A worked example: fitting an antibody to a lasso peptide biosynthesis B2 protein

The target is the lasso peptide biosynthesis B2 protein from Actinomycetes. The binder, an antibody Fv, covers a mostly greasy patch of it. At its center are strand residues V101, V103, A111, H132, L134 and I135, flanked by the loop A105 to F109. Helix residues P37, R38 and R41 lie at one edge, and loop residues D121 and P128 to Y130 at another. The patch thus offers hydrophobic side chains, exposed backbone and a few charges. No binding was measured: the structures and effects described here are all the output of a structure prediction model.

Target sequence: MSEPQVMSVDHAAYSVRERVAARCVVRVARILAKRPPRQLRTVVAMLGRGARPATYDEVSRARSAVVNANWLCAGPKGCLPRSIATVLLCRLRGTVPTWCVGVRALPPFGAHAWVAAEGRDVDEPFPPGYHHILISVGPATKERTMP

Starting binder, VH and VL: VH: QVQLQQSDAELVKPGASVKISCKASGYTSNVMYVHWVKQKPEQGLEWIGYIADSLDEIKYNEKFKGKATLTADKSSSTAYMQLNSLTSEDSAVYFCKMGPAGYWGQGTTLTVSS VL: DIVMTQSQKFMSTSLGNRVSVTCKASQNVGAAVAWFQQKPGQSPKTLIYSASSRVSGVPDRFTGSGSGTDFTLTINNVQSEDLAEYFCQQYLRVPFTFGGGTKLEIK

Modelled complex:
């Protein structure tokens, strides 16, 4: 017996309010993504004040909502606004993930931005150590804490 | 294929400065990400620092702060390391490499002699 | 600073044998470890990154394993051209420290 493909499962998983919130944070994130890296690091650090560390599942759910809300965030060129929007959406829910920016450990280089929780990269296809992490902002931990 | 060509060997006097270049060919990325490494025969490999130009990130090993200055010119695909106030302890082979796990340059031998 | 320790400075083996070069980190570095080969008179060449990923063009007989603090480079079916010094390096936290090296001698 084959499982039927349910085309609207993701829509059923998100209320209208959640879908609207995700679209709003994506618009804000796209504006923020135009800022220099130092300013983004500071903004994300400020957003994390007063928030509890997000769990892996909380970050994964927020990230999925962001990707579902804007197809540009689903593509390879959308990693920066996707990561920022995920931080913003988590913050609206009272939590903060770890925000990361890095480059491949070897050429060809490209900058990549993502989120992590509980010491794990959330929904990224790359193995550990594939990127050298240049910026890490999030809840205090010895392995991925802010400098 | 990416290749890193470093500037020629240098023989300099104590107290001088030197600027070692590292030119990447076959490199098409919009990120210039270069590390520098010092090698002395009896002391192994020491990481000096990196420059990731497009991300405006430069990091130094604390041991080399004040000794080394890293710059890059993305238009020429060239990274530079300037070493200041040279002493005999700076005599070594210096390598550039593309990222922490990338290709290595051929090395530049620096000899500081009185 | 994270200290990378290669406890064996010298190793000697025969052609066709299997050897393992070990590297221990003083702190958890995840999988952010690379292995380099340096033949006499040459610049280093990257063999392994991400603890276990082989760089394109590196022979299959080189394998990397480990995560966290304990890492191993294994050379199967050792060849005469494998005469070299082997270094590990962590690239998780600045400064990106190297191991002291392991010189492989082929008899």
């Amino acid at each position: 017996m084959s499982e039927p493909q349910v085309m609207s499962v993701d829509h059923a998983a998100y209320s209208v309010r959640e879908r609207v919130a995700a679209r709003c944070v994506v618009r804000v994130a796209r504006i923020l993504a135009k800022r220099p890296p130092r300013q983004l690091r500071t903004v994300v650090a400020m957003l994390g004040r007063g928030a509890r560390p997000a769990t892996y599942d909380e970050v994964s759910r927020a990230r999925s909502a962001v990707v579902n809300a804007n197809w540009l965030c689903a593509g390879p060129k959308g990693c920066l606004p996707r990561s920022i929007a995920t931080v913003l959406l988590c913050r609206l829910r009272g939590t903060v993930p770890t925000w990361c920016v890095g480059v491949r450990a070897l050429p060809p280089f490209g900058a990549h931005a993502w989120v992590a929780a509980e010491g794990r990269d959330v929904d990224e296809p790359f193995p550990p150590g594939y990127h050298h992490i240049l910026i890490s902002v999030g809840p205090a931990t010895k392995e991925r804490t802010m400098p | 294929q990416v290749q890193l060509q470093q500037s020629d060997a240098e023989l300099v006097k104590p107290g001088a400065s030197v600027k070692i270049s590292c030119k990447a060919s076959g490199y098409t990325s919009n990120v210039m990400y270069v590390h520098w490494v010092k090698q002395k025969p009896e002391q192994g490999l020491e990481w000096i620092g990196y420059i990731a130009d497009s991300l405006d990130e430069i990091k130094y090993n604390e041991k080399f702060k004040g000794k080394a200055t890293l710059t890059a010119d993305k238009s020429s695909s060239t990274a530079y390391m300037q070493l200041n106030s040279l002493t005999s302890e700076d005599s070594a082979v210096y390598f550039c490499k593309m990222g922490p796990a990338g290709y290595w340059g051929q090395g530049t031998t620096l000899t500081v002699s009185s | 600073d994270i200290v990378m320790t290669q406890s064996q400075k010298f190793m000697s083996t025969s052609l066709g044998n299997r050897v393992s070069v070990t590297c221990k980190a003083s702190q958890n570095v995840g999988a952010a470890v690379a292995w380099f080969q340096q033949k006499p008179g040459q610049s280093p060449k990257t063999l392994i990154y991400s603890a276990s990923s082989r760089v394109s063009g590196v022979p299959d007989r080189f394998t990397g394993s480990g995560s966290g603090t304990d890492f191993t480079l294994t050379i199967n079916n050792v060849q005469s051209e494998d005469l070299a010094e082997y270094f590990c390096q962590q690239y998780l936290r600045v400064p990106f420290t190297f191991g002291g090296g392991t010189k492989l001698e082929i008899k």

Residues are numbered sequentially along each chain. In the starting design, VH lies over the strands and the 105–109 loop, while VL reaches P128 and G129. This design is the first parent.

The first variant changes the binder by Y33Q/Y103W in VH and S50T in VL. In the parent, VH Y33 packs on the target's V103, F109, H132 and L134 and hydrogen-bonds to H132. VH Y103 packs on P107, and VL S50 hydrogen-bonds to the backbone of P128. What follows for predicted binding is a severe impairment, and the parent stays. The model settles on no binding arrangement, so new contacts cannot be read. A polar amide in place of the Y33 ring may contribute, but three substitutions came together.

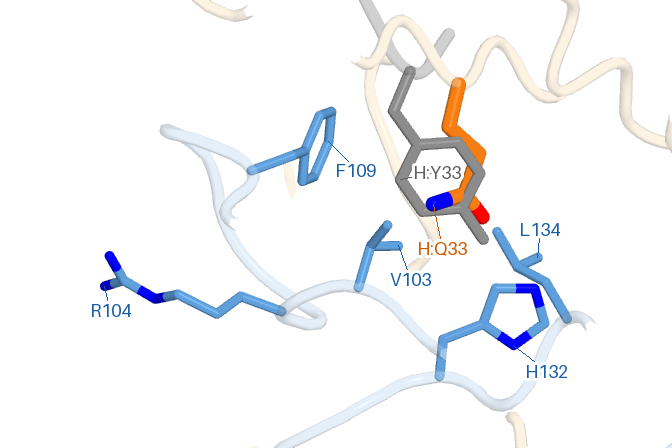
VH Y33Q near target residues V103, F109, H132 and L134, with the old side chain gray, the new one orange and the target blue. Only one of the repeated predictions is pictured each time, with dashes for its possible hydrogen bonds; the description keeps to bonds found in a majority of the models.

The next variant carries Y33N/G102N in VH and Y91W in VL. G102 only grazes the target's A105, L106 and P107; VL Y91 packs on A105 and G129 and hydrogen-bonds to the backbone of G129. Scored against the parent, the predicted verdict is a large loss. Again no reliable arrangement emerges. Asparagine, small and polar, is probably a poor substitute for a ring among hydrophobic residues, though the blame cannot be divided.

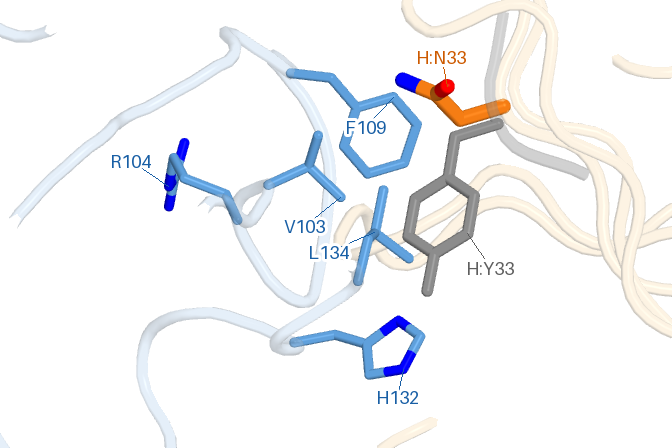
VH Y33N, laid onto the earlier design's pose, near target residues V103, F109, H132 and L134.

Consider L55Q/Y103L in VH with Y91F in VL. VH L55 packs on the target's L134, and the other two tyrosines make the contacts already described. Now binding to the target is predicted to get worse, plainly though not drastically, and the parent is kept. The pose is too uncertain to interpret. One likely factor is that phenylalanine has no hydroxyl with which to keep VL Y91's hydrogen bond to G129.

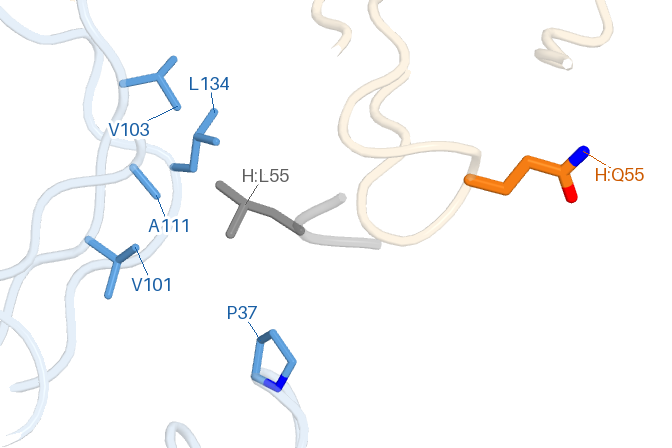
VH L55Q, laid onto the earlier design's pose, near target residues V101, V103, A111 and L134.

A single substitution, VH Y33L, tests position 33 by itself. In terms of binding the target, it presumably leaves the binder on par with the parent, which is retained. L33 still packs on F109, H132 and L134 but loses the tyrosine's hydrogen bond to H132. VH H35 now packs on and hydrogen-bonds to H132, and VH V31 packs on V103, while VH M98 leaves P107. These exchanges probably balance out.

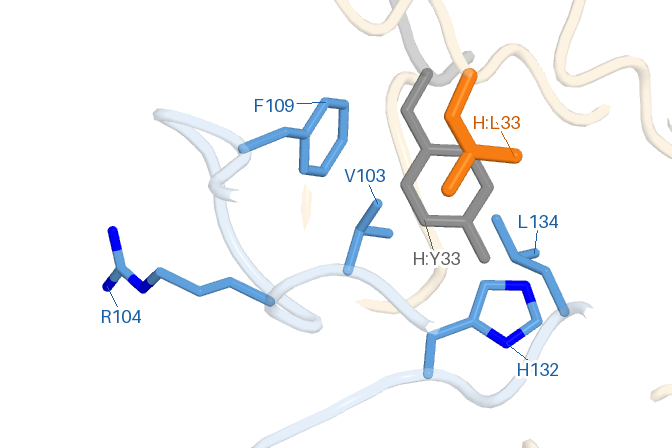
VH Y33L near target residues V103, F109, H132 and L134.

The binder is next changed by VH L55F alone; in the parent, L55 touches only L134. What follows is a predicted enhancement, and this variant becomes the new parent. F55 packs on V101, V103, A111 and L134, and VH A52 now also packs on L134. The larger aromatic side chain likely covers more of the hydrophobic strand surface.

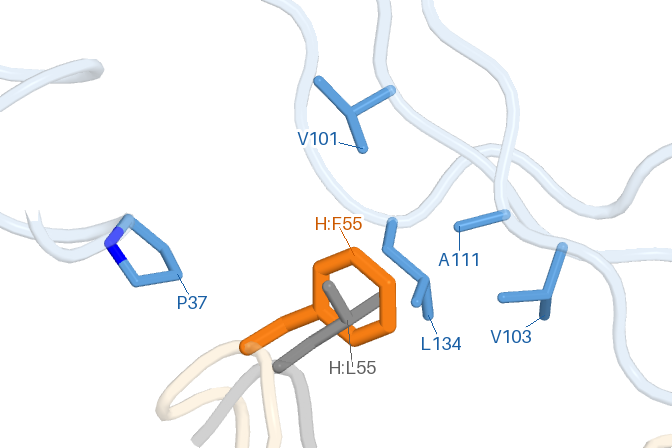
VH L55F near target residues V101, V103, A111 and L134.

In this parent, VH E57 forms a salt bridge with the target's R41. The next variant is E57V alone, and its predicted verdict is a loss; E57 stays. V57 makes only marginal contact with R41, L134 and I135. The backbone of VH D56 gains a hydrogen bond to R41, but this apparently does not repay the lost pairing of opposite charges.

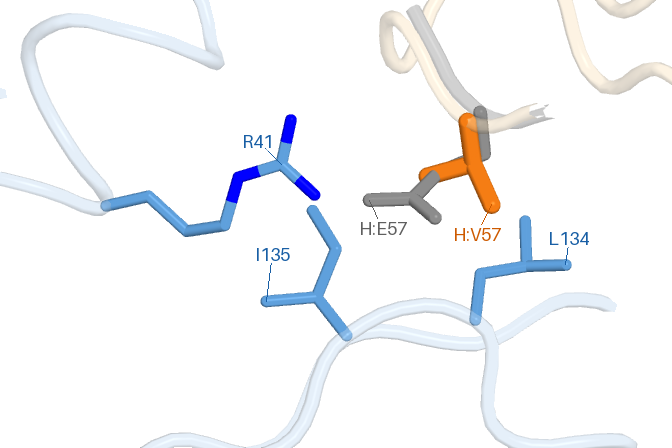
VH E57V near target residues R41, L134 and I135.

Now take VH Y33W, again a single substitution, replacing the tyrosine that packs among V103, F109, H132 and L134. Binding is predicted to get much worse, and the parent stands. The model finds no dependable pose. Tryptophan is larger than tyrosine and may simply be too bulky here, but no contacts are available to confirm it.

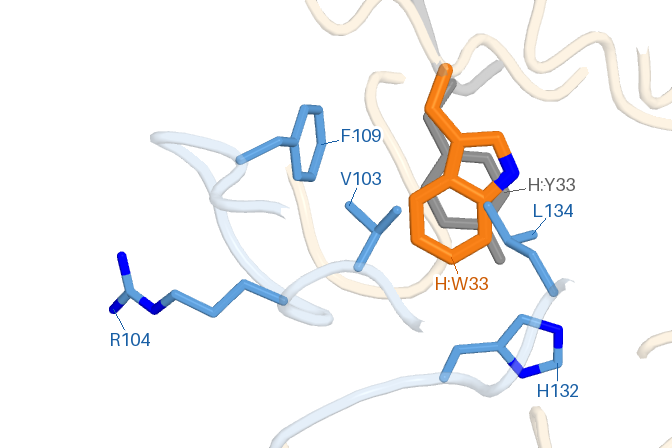
VH Y33W near target residues V103, F109, H132 and L134.

VL F96 packs on the target's H132, and the next variant is F96L alone. It presumably makes the binder inferior to the parent, which is carried forward. L96 scarcely reaches H132, and VH A101 stops packing on L106. Losing the aromatic ring beside the histidine is the likely cause.

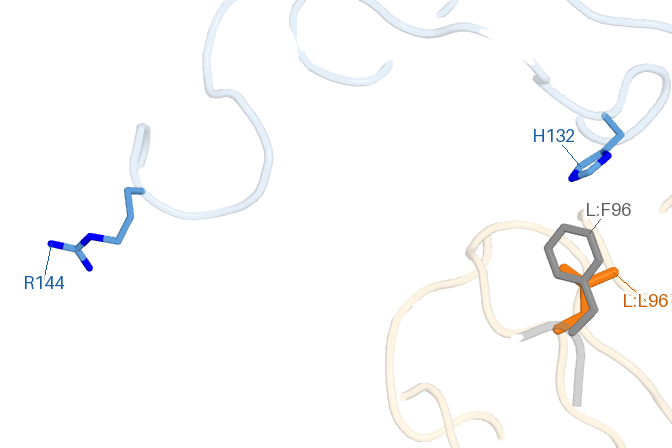
VL F96L near target residues H132 and R144.

Four substitutions come next: Y33M/Y50I/S54E in VH and Y49F in VL. In the parent, VH Y50 packs on H132 and L134, VH S54 lies near P37, and VL Y49 packs on L106. What follows for predicted binding is a severe impairment, so none is kept. M33 retains the tyrosine's packing but not its hydrogen bond, E54 remains marginal, and F49 adds contact with A105. I50, however, hardly meets H132 or L134, and the lost ring there is a plausible contributor.

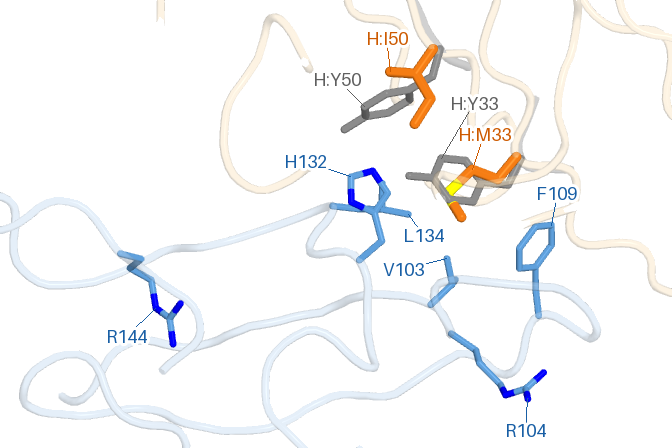
VH Y33M/Y50I near target residues V103, F109, H132 and L134.

The following variant combines Y27V/G99M/P100T in VH with F96T in VL. VH Y27 packs on F109, G99 lies close to A105 and F109, and P100 packs on A105 and H132; VL F96 covers H132. The predicted verdict is a large loss, and the parent remains. M99 gains packing on R104, L106, P107 and F109, and T100 hydrogen-bonds to H132 and, through its backbone, to A105. But V27 and T96 lose steady contact, as the shorter side chains might suggest, and VH S29 loses its hydrogen bond to the backbone of F109.

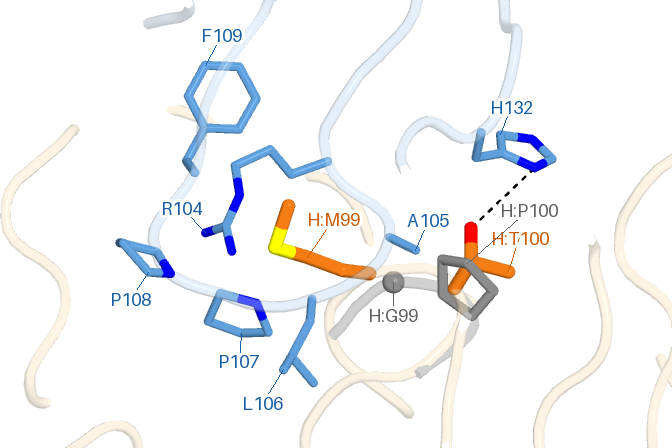
VH G99M/P100T near target residues R104, A105, L106, P107, F109 and H132.

Now consider Y33V/P100I in VH with G30R in VL, where G30 has no steady target contact. Binding is predicted to get better, and this variant becomes the parent. V33 packs only on F109, while VH H35 takes up packing and a hydrogen bond with H132. I100 packs on H132 and pairs backbone to backbone with A105. R30 packs on P128 and forms a salt bridge with D121, an attraction of opposite charges that may help, though no single substitution can be credited.

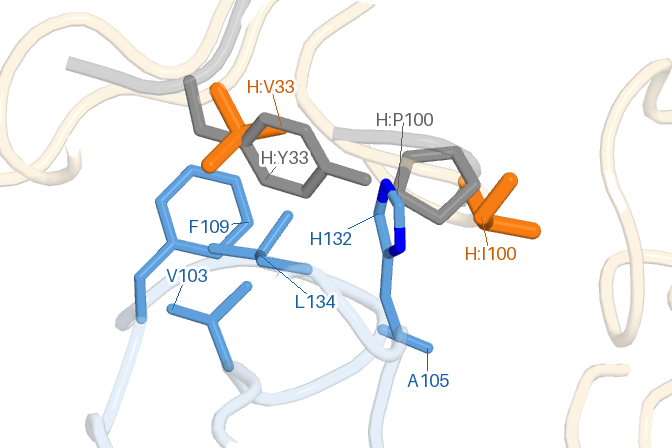
VH Y33V/P100I near target residues V103, A105, F109, H132 and L134.

Next, VL alone is altered, by Y49R/Y91G/F96L. These residues pack on L106, G129 and H132 respectively, and Y91 also hydrogen-bonds to the backbone of G129. The variant is presumably far inferior to the parent, which is unchanged. No trustworthy pose results. Glycine has no side chain with which to replace Y91's contacts, a likely part of the loss.

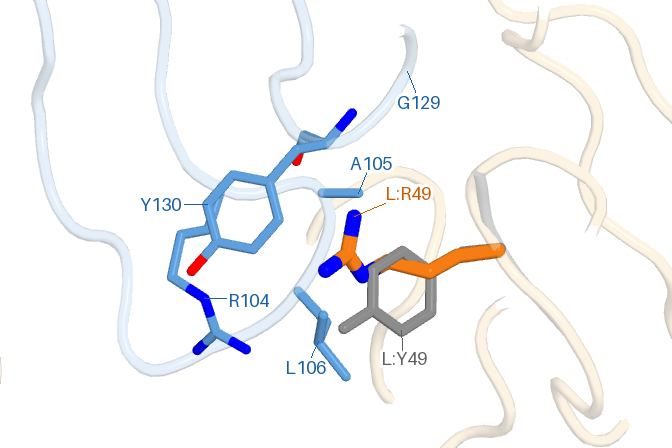
VL Y49R, laid onto the earlier design's pose, near target residues R104, A105, L106 and G129.

The binder is then changed by Y27R/H35G in VH and S50D in VL. Y27 now just grazes F109, H35 contacts H132, and S50 bonds to the backbone of P128 and packs on G129. What follows is a predicted impairment, and the parent is kept. D50 gains a salt bridge with R104 and a hydrogen bond to H132, but the whole pose shifts: G35 touches nothing, VH Y50 leaves H132, and VL R30 loses D121. The new charge pair probably does not cover those costs.

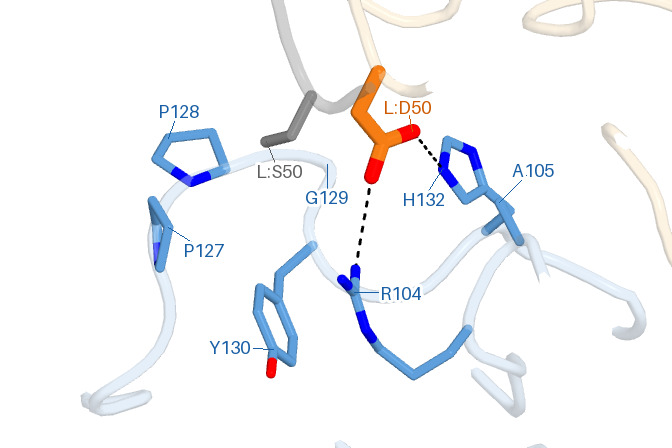
VL S50D near target residues R104, P128, G129 and H132.

The next variant brings M32F/E57V in VH and R93S/F96N in VL. M32 barely reaches F109, E57 pairs with R41 and packs on I135, R93 has no steady contact, and F96 packs on H132. The predicted verdict is a gain, and this variant becomes the parent. V57 still packs on I135, VH V31 packs on V103, and the backbones of VH F55 and D56 hydrogen-bond to R41. Yet N96 hardly touches H132, and H35 loses it altogether. The contacts do not fully explain the gain, especially as E57V alone was unfavorable in an earlier parent.

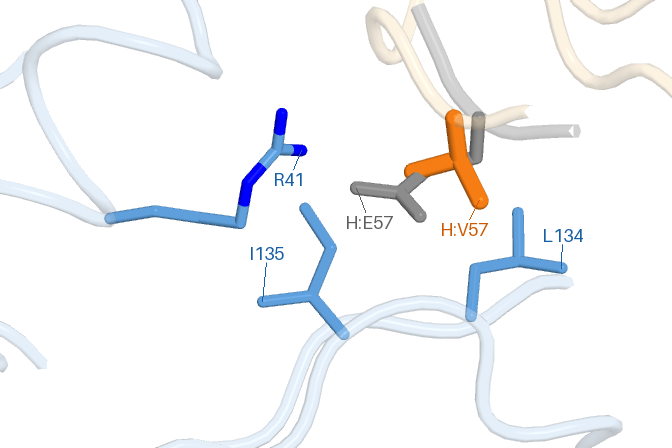
VH E57V near target residues R41, L134 and I135.

Now for V33P/G99S in VH with Y49I/N96A in VL. V33 and G99 make only slight contacts, Y49 packs on A105 and L106, and N96 grazes H132. Binding is predicted to get much worse, and the parent holds. P33 packs on V103, S99 packs on F109 and hydrogen-bonds to the backbone of R104, and I49 keeps L106 but loses A105. A96 touches nothing. These modest changes do not account for so large a drop.

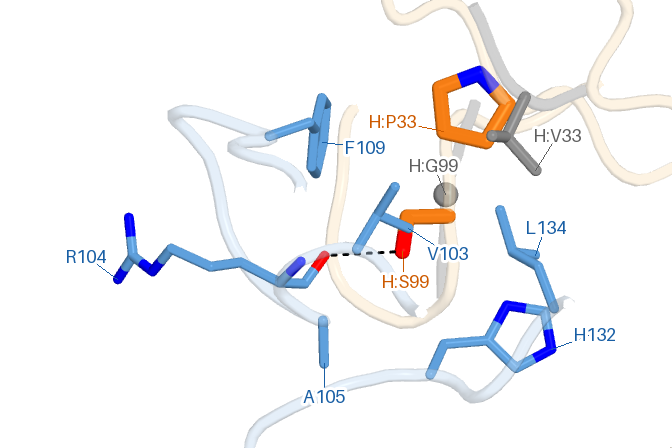
VH V33P/G99S near target residues V103, R104, A105, F109, H132 and L134.

Four VH substitutions follow: Y50L/I100Y/A101V/Y103L. Y50 packs on H132 and L134, and Y103 on P107; I100 and A101 both pair through their backbones with A105. The variant is presumably far inferior to the parent, which stays. L50 makes only weak contact, L103 none, and Y100 and V101 pack on the target without those backbone bonds. Their loss likely matters, though its share cannot be isolated.

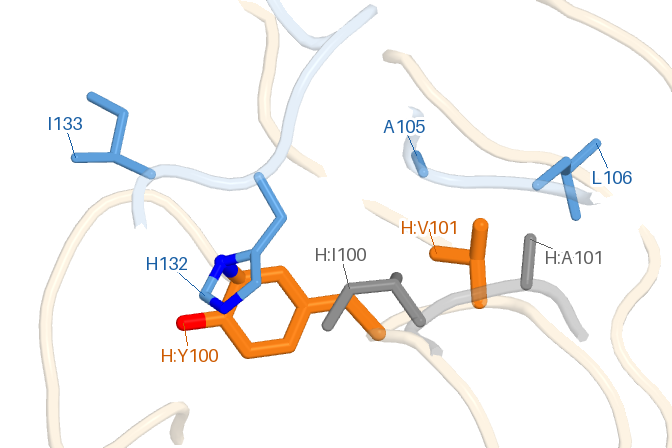
VH I100Y/A101V near target residues A105, L106 and H132.

The binder is also changed by F55L/I100P in VH and S93R in VL. F55 spans V101, V103, A111 and L134, I100 meets A105 and H132, and S93 touches nothing. What follows is a predicted impairment, and the parent is retained. R93 hydrogen-bonds to the backbone of R144 and M146, but P100 lacks the backbone bond to A105 and L55 reaches only L134. The smaller side chain at 55 probably leaves hydrophobic surface uncovered.

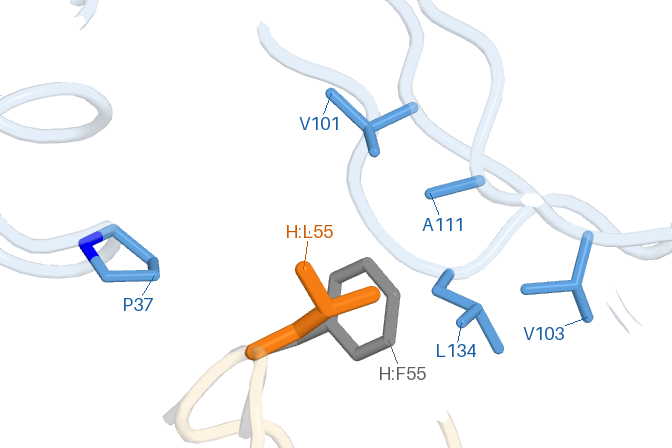
VH F55L near target residues V101, V103, A111 and L134.

The overall best is therefore the variant that introduced M32F/E57V and R93S/F96N. Relative to the start it carries M32F/Y33V/L55F/E57V/P100I in VH and G30R/R93S/F96N in VL, and it is predicted to bind far better.

Final binder, VH and VL: VH: QVQLQQSDAELVKPGASVKISCKASGYTSNVFVVHWVKQKPEQGLEWIGYIADSFDVIKYNEKFKGKATLTADKSSSTAYMQLNSLTSEDSAVYFCKMGIAGYWGQGTTLTVSS VL: DIVMTQSQKFMSTSLGNRVSVTCKASQNVRAAVAWFQQKPGQSPKTLIYSASSRVSGVPDRFTGSGSGTDFTLTINNVQSEDLAEYFCQQYLSVPNTFGGGTKLEIK

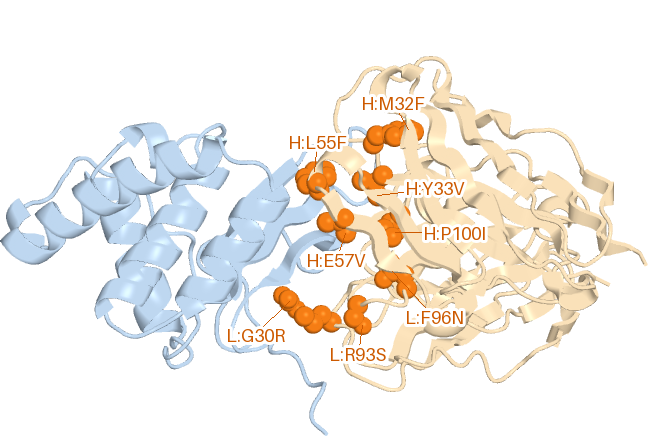
The whole final complex, with the target pale blue, the binder pale orange, and the side chains that differ from the start as orange spheres.

What do the predictions favor against this target? The clearest lesson is at VH 55, where a large aromatic side chain suits the strand patch of V101, V103, A111 and L134; leucine covers less, and glutamine appears only in a losing combination. At VH 33, leucine is tolerated and valine belongs to a favorable set, whereas tryptophan alone is strongly disfavored and the polar residues tried fare badly in company. VH 100 seems to suit isoleucine, with its backbone bonded to A105, though it was never tested alone. Tyrosines at VH 50 and 103 and VL 49 and 91 are best kept, as is serine at VL 50: every variant replacing them loses, always alongside other changes. Arginine at VL 30 may help by facing D121. VH 57 and VL 96 depend on context, since E57V and F96L each hurt alone, yet valine and asparagine there sit in the best design. Above all, the predictions advise against trading broad hydrophobic cover or backbone bonds for an isolated new polar contact.